Fitting a nanobody to a hydrogenase nickel incorporation protein

The surface this nanobody covers is made of a helix, a strand and the short loop that joins them. It belongs to the hydrogenase nickel incorporation protein of Fervidicoccus fontis, and it mixes greasy side chains with polar and charged ones.

Target sequence: MNMHEIAIAQGIIEAIKEKAFHEKISEVKVLFGELQNIDINIVMNYVTMTLESLNIKVKLSYEIREARFKCNKCGYEWSLSDVSLSEDEREMIHFMPEAVHTVVSCPNCKSSDFEVLDGKNVMMLVR

Starting nanobody: QVQLVESGGGLVQAGGSLRLSCAASGRTFGIFAMGWFRQAPGKEREFVAAINIVTGSTYYADSVKGRFTISRDNAKNTVYLQMNSLKPEDTAVYYCAAALSWPGGNTDPDDYDYWGQGTQVTVSS

The two are predicted to dock like this:
Amino acid sequence: MNMHEIAIAQGIIEAIKEKAFHEKISEVKVLFGELQNIDINIVMNYVTMTLESLNIKVKLSYEIREARFKCNKCGYEWSLSDVSLSEDEREMIHFMPEAVHTVVSCPNCKSSDFEVLDGKNVMMLVR
Amino acid sequence: QVQLVESGGGLVQAGGSLRLSCAASGRTFGIFAMGWFRQAPGKEREFVAAINIVTGSTYYADSVKGRFTISRDNAKNTVYLQMNSLKPEDTAVYYCAAALSWPGGNTDPDDYDYWGQGTQVTVSS
């Protein structure tokens, strides 16, 4: 039920532990890709509670990272907000990010040959 | 942009109770914690209570522990401060604050990113 979110949280925690082993860190921001179907509260609750139990003192925050695309045919770049999607299409993309290639095409040339530049992964910024 | 609006302040007799509310509106995604601070005339703003919006953990200043309870309604983006057994020394302007990060120290006003306008609480003897 929550196995996906727990695995993501564990990966974040291990990355923080590794960075803290090598250097003093003070701030961590978790970036959740817009195309991911993730319950952010489950992930951040798990991360927060685990870091507290390990006595790791960092300033935590989190944001959604906008999905960005680049057409391989014409080079045009756009974001998911630049296209009209139904609720079913949005849910399909969140459930299966690869589905973005079946419901979206380049707004400039209508090609379905584009790459996802950003917004399909969970990332971490550390300071 | 987050706007915080406090309500529920007023005049009450010593030993009485009040319930303060703070509603957050605007771009509320990412609020990690909310808290209450107070400032009496001629004094510095002091921490009263905080709640981690993500975990639900609560924190209190020693001076209010056992008398005040902070709680949340995440569906309404609102936090509450139930103030019981009020004393004249609780008289102050009460401010709601919100943080976009979990700083590990909830009591420092500098860790909070947004502030309300404040609501006056006056406790008479």
């Amino acid at each position: 039920m929550n196995m996906h979110e727990i695995a993501i949280a564990q990966g974040i925690i291990e990355a923080i532990k590794e960075k803290a082993f090598h250097e003093k860190i003070s701030e961590v921001k978790v970036l959740f890709g817009e195309l991911q179907n993730i319950d952010i509260n489950i992930v951040m609750n798990y991360v927060t509670m685990t870091l507290e139990s390990l006595n790791i003192k960092v300033k935590l925050s989190y944001e959604i990272r906008e999905a960005r695309f680049k057409c391989n045919k014409c080079g045009y770049e756009w974001s998911l907000s630049d296209v009209s999607l139904s609720e079913d299409e949005r849910e399909m993309i969140h459930f299966m990010p690869e589905a973005v290639h079946t419901v979206v095409s380049c707004p400039n040339c209508k090609s379905s040959d584009f790459e996802v530049l950003d917004g399909k992964n969970v990332m971490m910024l550390v300071r | 942009q987050v706007q915080l609006v406090e309500s529920g302040g007023g005049l009450v007799q010593a030993g009485g109770s009040l319930r303060l509310s703070c509603a957050a509106s605007g771009r509320t995604f990412g609020i990690f914690a909310m808290g209450w601070f107070r400032q009496a005339p001629g004094k510095e703003r002091e921490f009263v209570a905080a709640i981690n919006i993500v975990t639900g953990s609560t924190y209190y200043a020693d001076s209010v522990k056992g008398r005040f309870t902070i709680s949340r309604d995440n569906a309404k983006n609102t936090v509450y401060l139930q103030m019981n057994s009020l004393k004249p020394e609780d008289t102050a302007v009460y401010y709601c604050a919100a943080a976009l990060s979990w700083p590990g120290g909830n009591t420092d006003p500098d860790d909070y990113d947004y502030w309300g306008q404040g609501t006056q609480v006056t406790v008479s003897s």

At the outset, the nanobody's F29 and F32 in CDR1 lie around target Y62 on the strand, while V54 and T55 in CDR2 rest on the helix. In CDR3, S101 meets target K59, and W102 hydrogen bonds to target E52 and, backbone to backbone, to L60.

All structures and outcomes here come from a computer model, with nothing measured at the bench. Each mutant is compared with the parent sequence, meaning the best design so far.

The first mutant combines I31L, V54F and G104W, and predicted affinity is higher. Valine 54 touched target M44, N45 and Y62; phenylalanine keeps these and reaches I40 and N41 too. Where glycine 104 had no lasting contact, tryptophan lies against target T48, L51, E52 and K57 and hydrogen bonds to the backbone of V58. The nanobody's G30 and L31 also gain backbone hydrogen bonds to target Y62. The two new aromatic side chains plausibly bury more surface, though no one swap can take the credit. All three enter the parent sequence.

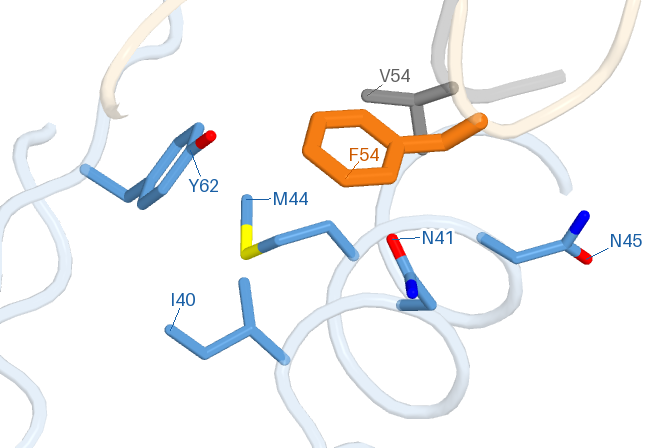
V54F beside target I40, N41, M44, N45 and Y62, with the old side chain gray, the new one orange and target residues blue. These views use one predicted model apiece and draw its polar contacts as dashes; some don't hold up in repeat predictions, and the text doesn't count them.

With F32L and S57G, predicted affinity is much lower. F32 sat against target M44, L60, S61 and Y62, spanning helix and strand, whereas S57 only grazed target E52. Losing the ring seems the likelier cause, but the mutant cannot be placed reliably, so its contacts are unknown.

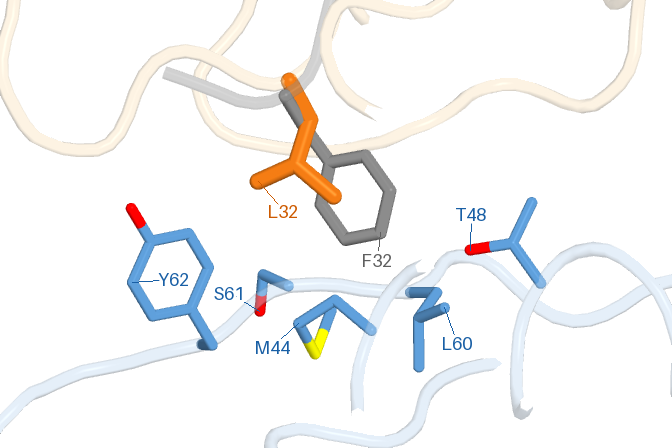
F32L among target M44, T48, L60, S61 and Y62.

Next come F54V, W104Y and D108G, which lower predicted affinity sharply. D108 had no regular partner, but the other swaps shrink two side chains that covered the target's helix and loop. No dependable complex emerges to show whether tyrosine could fill the tryptophan's place.

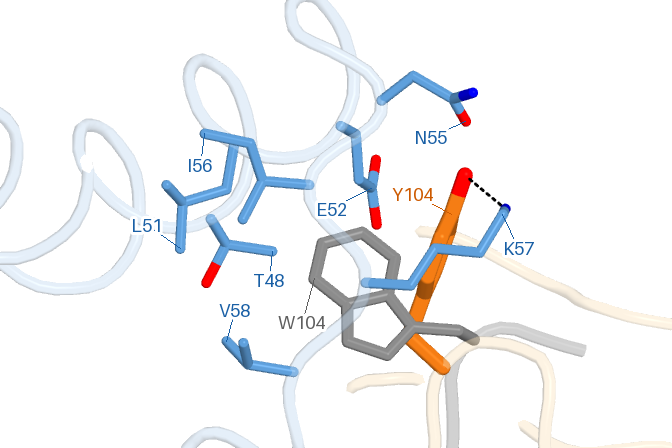
W104Y with target T48, L51, E52 and the loop from N55 to V58.

Pairing F29N with F54Y also gives far lower predicted affinity. In the parent sequence, F29 only brushes target Y62, while F54 nestles among target I40, M44 and their neighbors. An added hydroxyl might be awkward there, but the binding mode is uncertain and F29N could contribute.

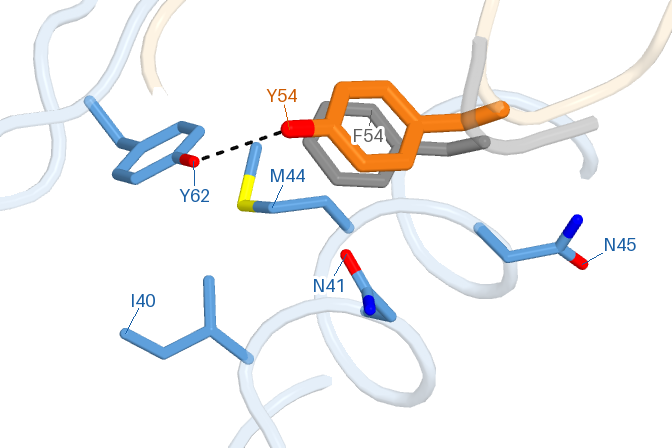
F54Y near target I40, N41, M44, N45 and Y62.

S57L and P103D together yield higher predicted affinity. Serine 57 hardly reached target E52, whereas leucine settles against both E52 and M49, a natural partner for a greasy side chain. Proline 103 had no stable contact, and aspartate now meets target K59, where opposite charges may help. The nanobody's W102 also comes to rest on target L60. Both swaps are carried forward.

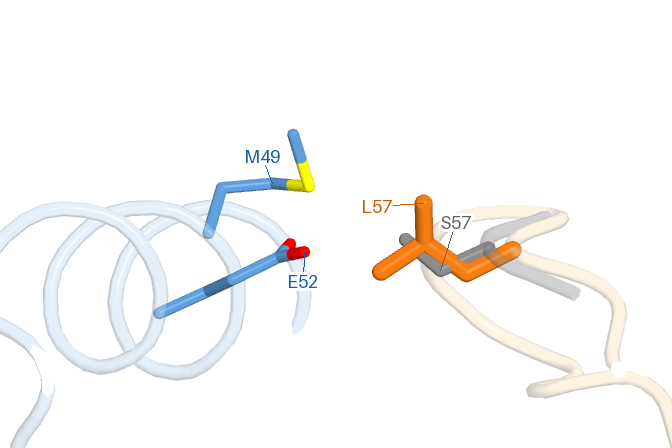
S57L alongside target M49 and E52.

For F54G with L57I, predicted affinity is much lower. Glycine gives up all the ring's packing and offers only a backbone hydrogen bond to target N45. Isoleucine, which branches closer to the backbone than leucine, just skims target M49 and E52. Farther away, L31 loses its bond to target Y62 and W102 its packing on target L60.

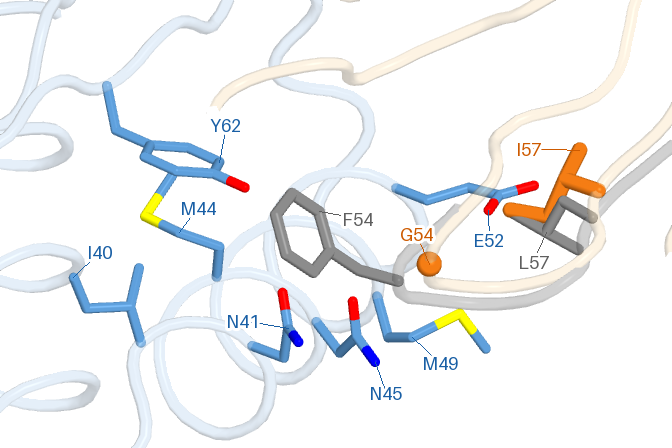
F54G and L57I with target I40, M44, N45, M49, E52 and Y62.

The mutant carrying T55S, L57T and Y59R has lower predicted affinity. Serine 55 keeps target T48 and M49 but lets go of N45. Threonine 57 gains a hydrogen bond to target E52 and loses M49, possibly a poor trade, while arginine 59 makes only glancing contact with E52. The salt bridge from nanobody D111 to target K59 disappears, as does W102's packing on target L60.

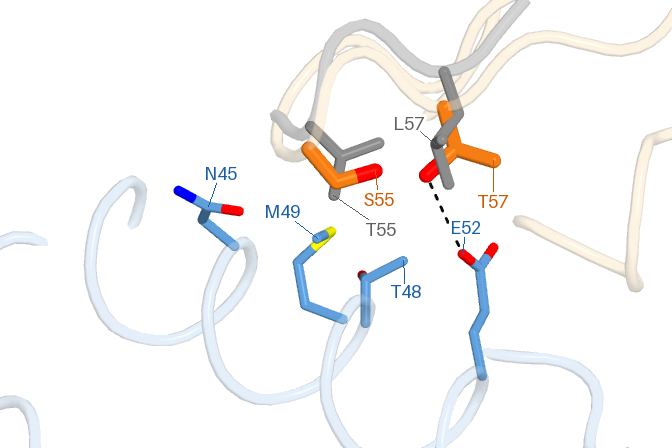
T55S and L57T beside target N45, T48, M49 and E52.

G30W, L31W and W104V send predicted affinity far lower. Position 30 exchanges a backbone bond to target Y62 for packing along Y62, E63 and I64, and position 31 keeps its own bond. Valine 104 touches only target E52, surrendering the tryptophan's wider footprint and its bond to V58. W102 gains a hydrogen bond to target E52 but stops packing against L60. Added bulk in CDR1 apparently does not offset the losses in CDR3.

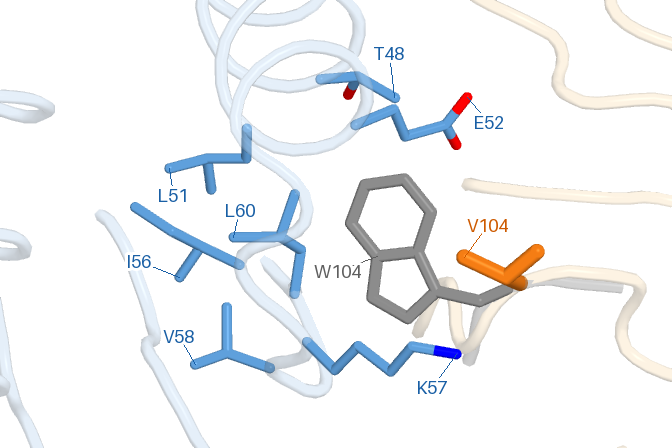
W104V with target T48, L51, E52, K57 and V58.

Swapping in F54Q, D103T and W104M leaves predicted affinity much lower as well. This removes the aromatic side chains on the target's helix and loop, along with the negative charge beside target K59. Any of these losses could matter, and the modelled complex is too uncertain to reveal new contacts.

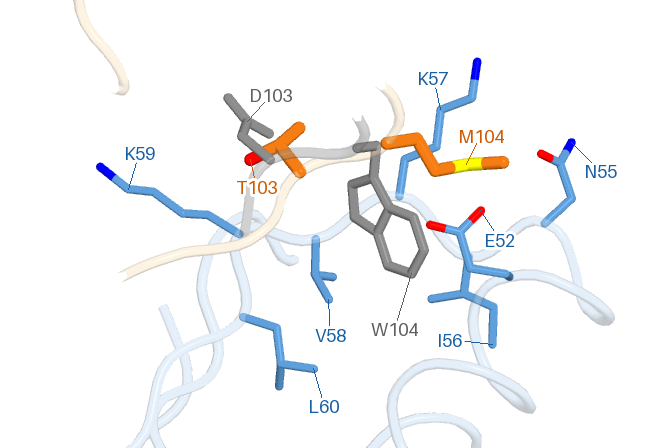
W104M and D103T near target E52 and the stretch from N55 to L60.

When F29K, N52L and F54L arrive together, predicted affinity drops steeply. In the parent sequence F29 leans on target I64, and N52 scarcely meets target T48. Leucine 54 is still hydrophobic but may lack the ring's reach across the helix, an inference with no trustworthy structure to confirm it.

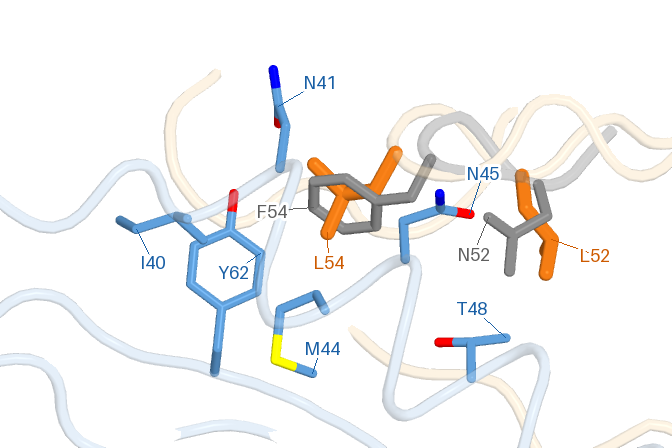
F54L and N52L among target I40, N41, M44, N45, T48 and Y62.

A mutant with L31H, F54M and L100F shows far lower predicted affinity. Methionine 54 holds target M44 and Y62 and makes a backbone bond to N45, but misses I40 and N41. Histidine 31 loses the bond to target Y62, and W102 no longer presses on target L60. Position 100 remains at the fringe of target L60 and S61. A flexible chain seems an incomplete substitute for the ring at 54.

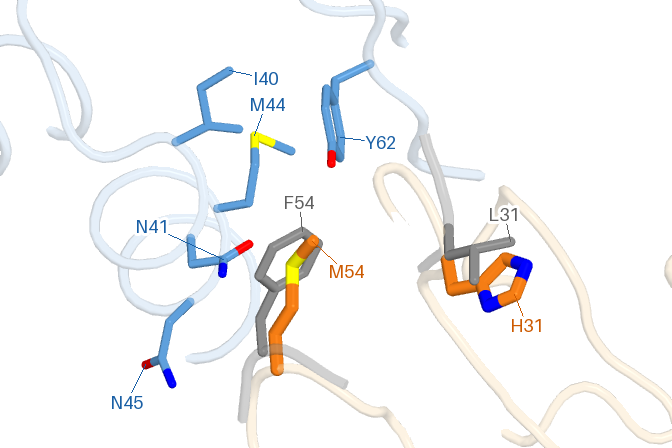
F54M and L31H with target I40, N41, M44, N45 and Y62.

T55V plus G105A makes predicted affinity much lower. Valine touches target N45, T48 and M49 just as threonine did, and position 105 has no consistent contact either way. The losses lie elsewhere: L31's bond to target Y62, F54's packing on target N45 and W102's on target L60. The missing hydroxyl or a stiffer CDR3 could be responsible, but the local contacts do not explain so large a drop.

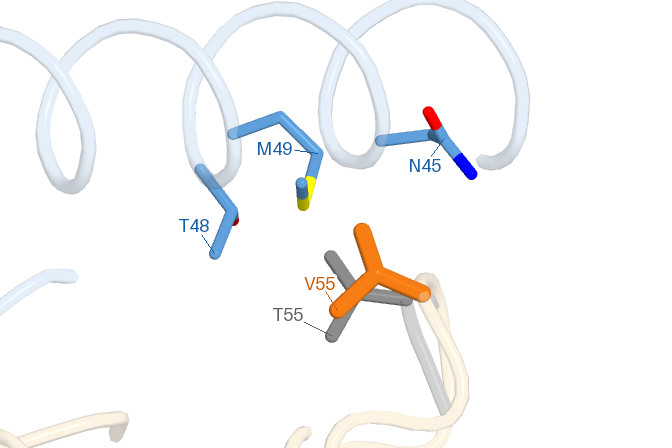
T55V against target N45, T48 and M49.

After F32W, L57V and W102E, predicted affinity is far lower. These swaps enlarge the ring between target M44 and the strand, shorten the side chain on target M49, and put a charge where tryptophan lay on target L60. Each could disturb the fit, though the mutant's own position is unresolved.

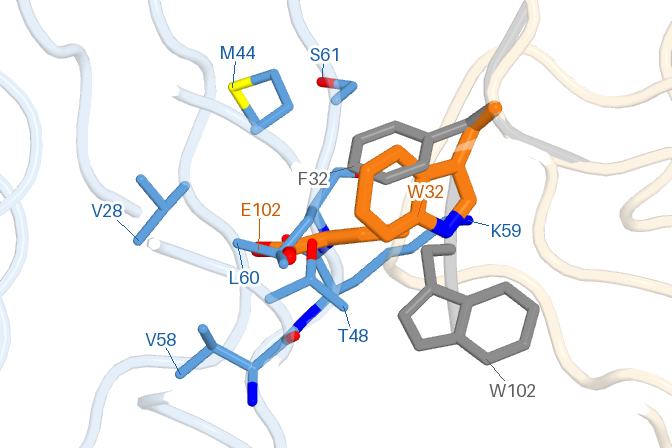
F32W and W102E laid onto the parent sequence's pose, near target M44, T48, K59, L60 and S61.

With F29P, T55S and Y59P, predicted affinity is higher. Neither proline keeps a contact, so position 29 releases target I64, and serine 55 again holds target T48 and M49 without N45. W104 gains target N55 and leaves T48, while G30's bond to target Y62 and W102's packing on target L60 vanish. These contacts do not account for the gain; perhaps the prolines favor a useful backbone shape. All three swaps join the parent sequence.

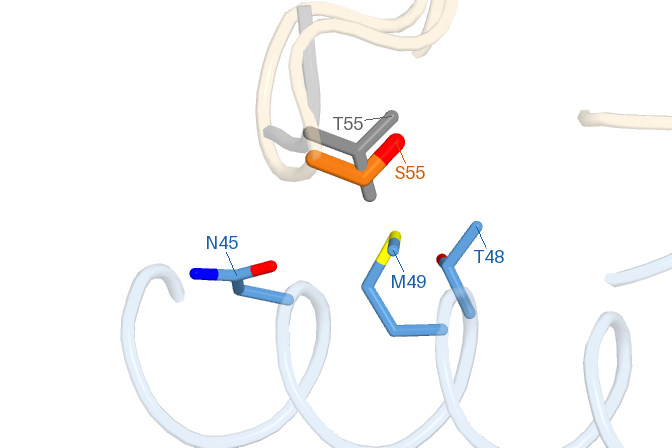
T55S next to target N45, T48 and M49.

Combining L31K and N52I gives much lower predicted affinity. L31 bonded to target Y62 through the backbone, which lysine could in principle also do, and N52 only brushed target T48. Without a credible model of the complex, the cause stays open.

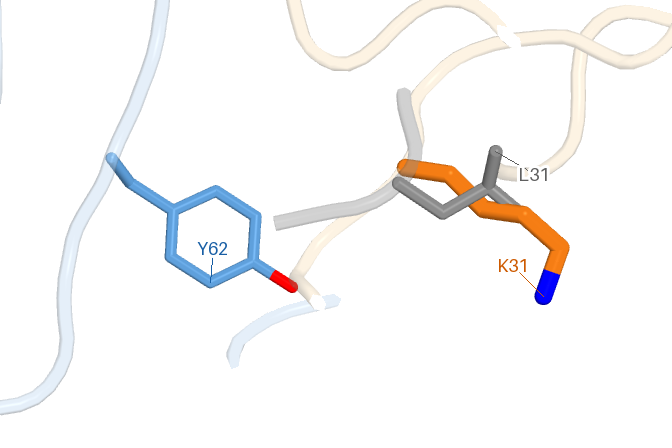
L31K beside target Y62.

The best design overall therefore carries F29P, I31L, V54F, T55S, S57L, Y59P, P103D and G104W. Its predicted affinity is much higher than the starting nanobody's, and its interface is modelled with confidence.

Final sequence: QVQLVESGGGLVQAGGSLRLSCAASGRTPGLFAMGWFRQAPGKEREFVAAINIFSGLTPYADSVKGRFTISRDNAKNTVYLQMNSLKPEDTAVYYCAAALSWDWGNTDPDDYDYWGQGTQVTVSS

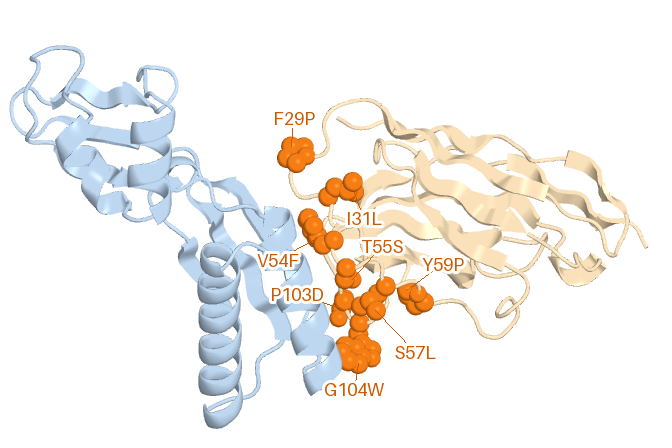
The whole final complex, with the target pale blue, the nanobody pale orange and side chains that differ from the start as orange spheres.

Against this target, the predictions favor three aromatic anchors on the nanobody: F32 between helix and strand, F54 on the patch around target I40, M44 and Y62, and W104 against target E52 and the loop from N55 to K57. Around them, they favor a small hydroxyl-bearing side chain at 55 and leucine at 57, both on target M49, with S101 and an aspartate at 103 beside target K59. Backbone hydrogen bonds from L31 to target Y62 and from W102 to target L60 fasten the nanobody along the strand, while positions 29 and 59 need not touch the target at all.

The main thing to avoid is replacing an anchor, since every mutant that does so has much lower predicted affinity, even with a similar residue. The same outcome accompanies greasy residues at 52 and replacements for leucine 31. Because the swaps always come in groups, these preferences are inferred from combinations, with the most consistent support for phenylalanine at 54.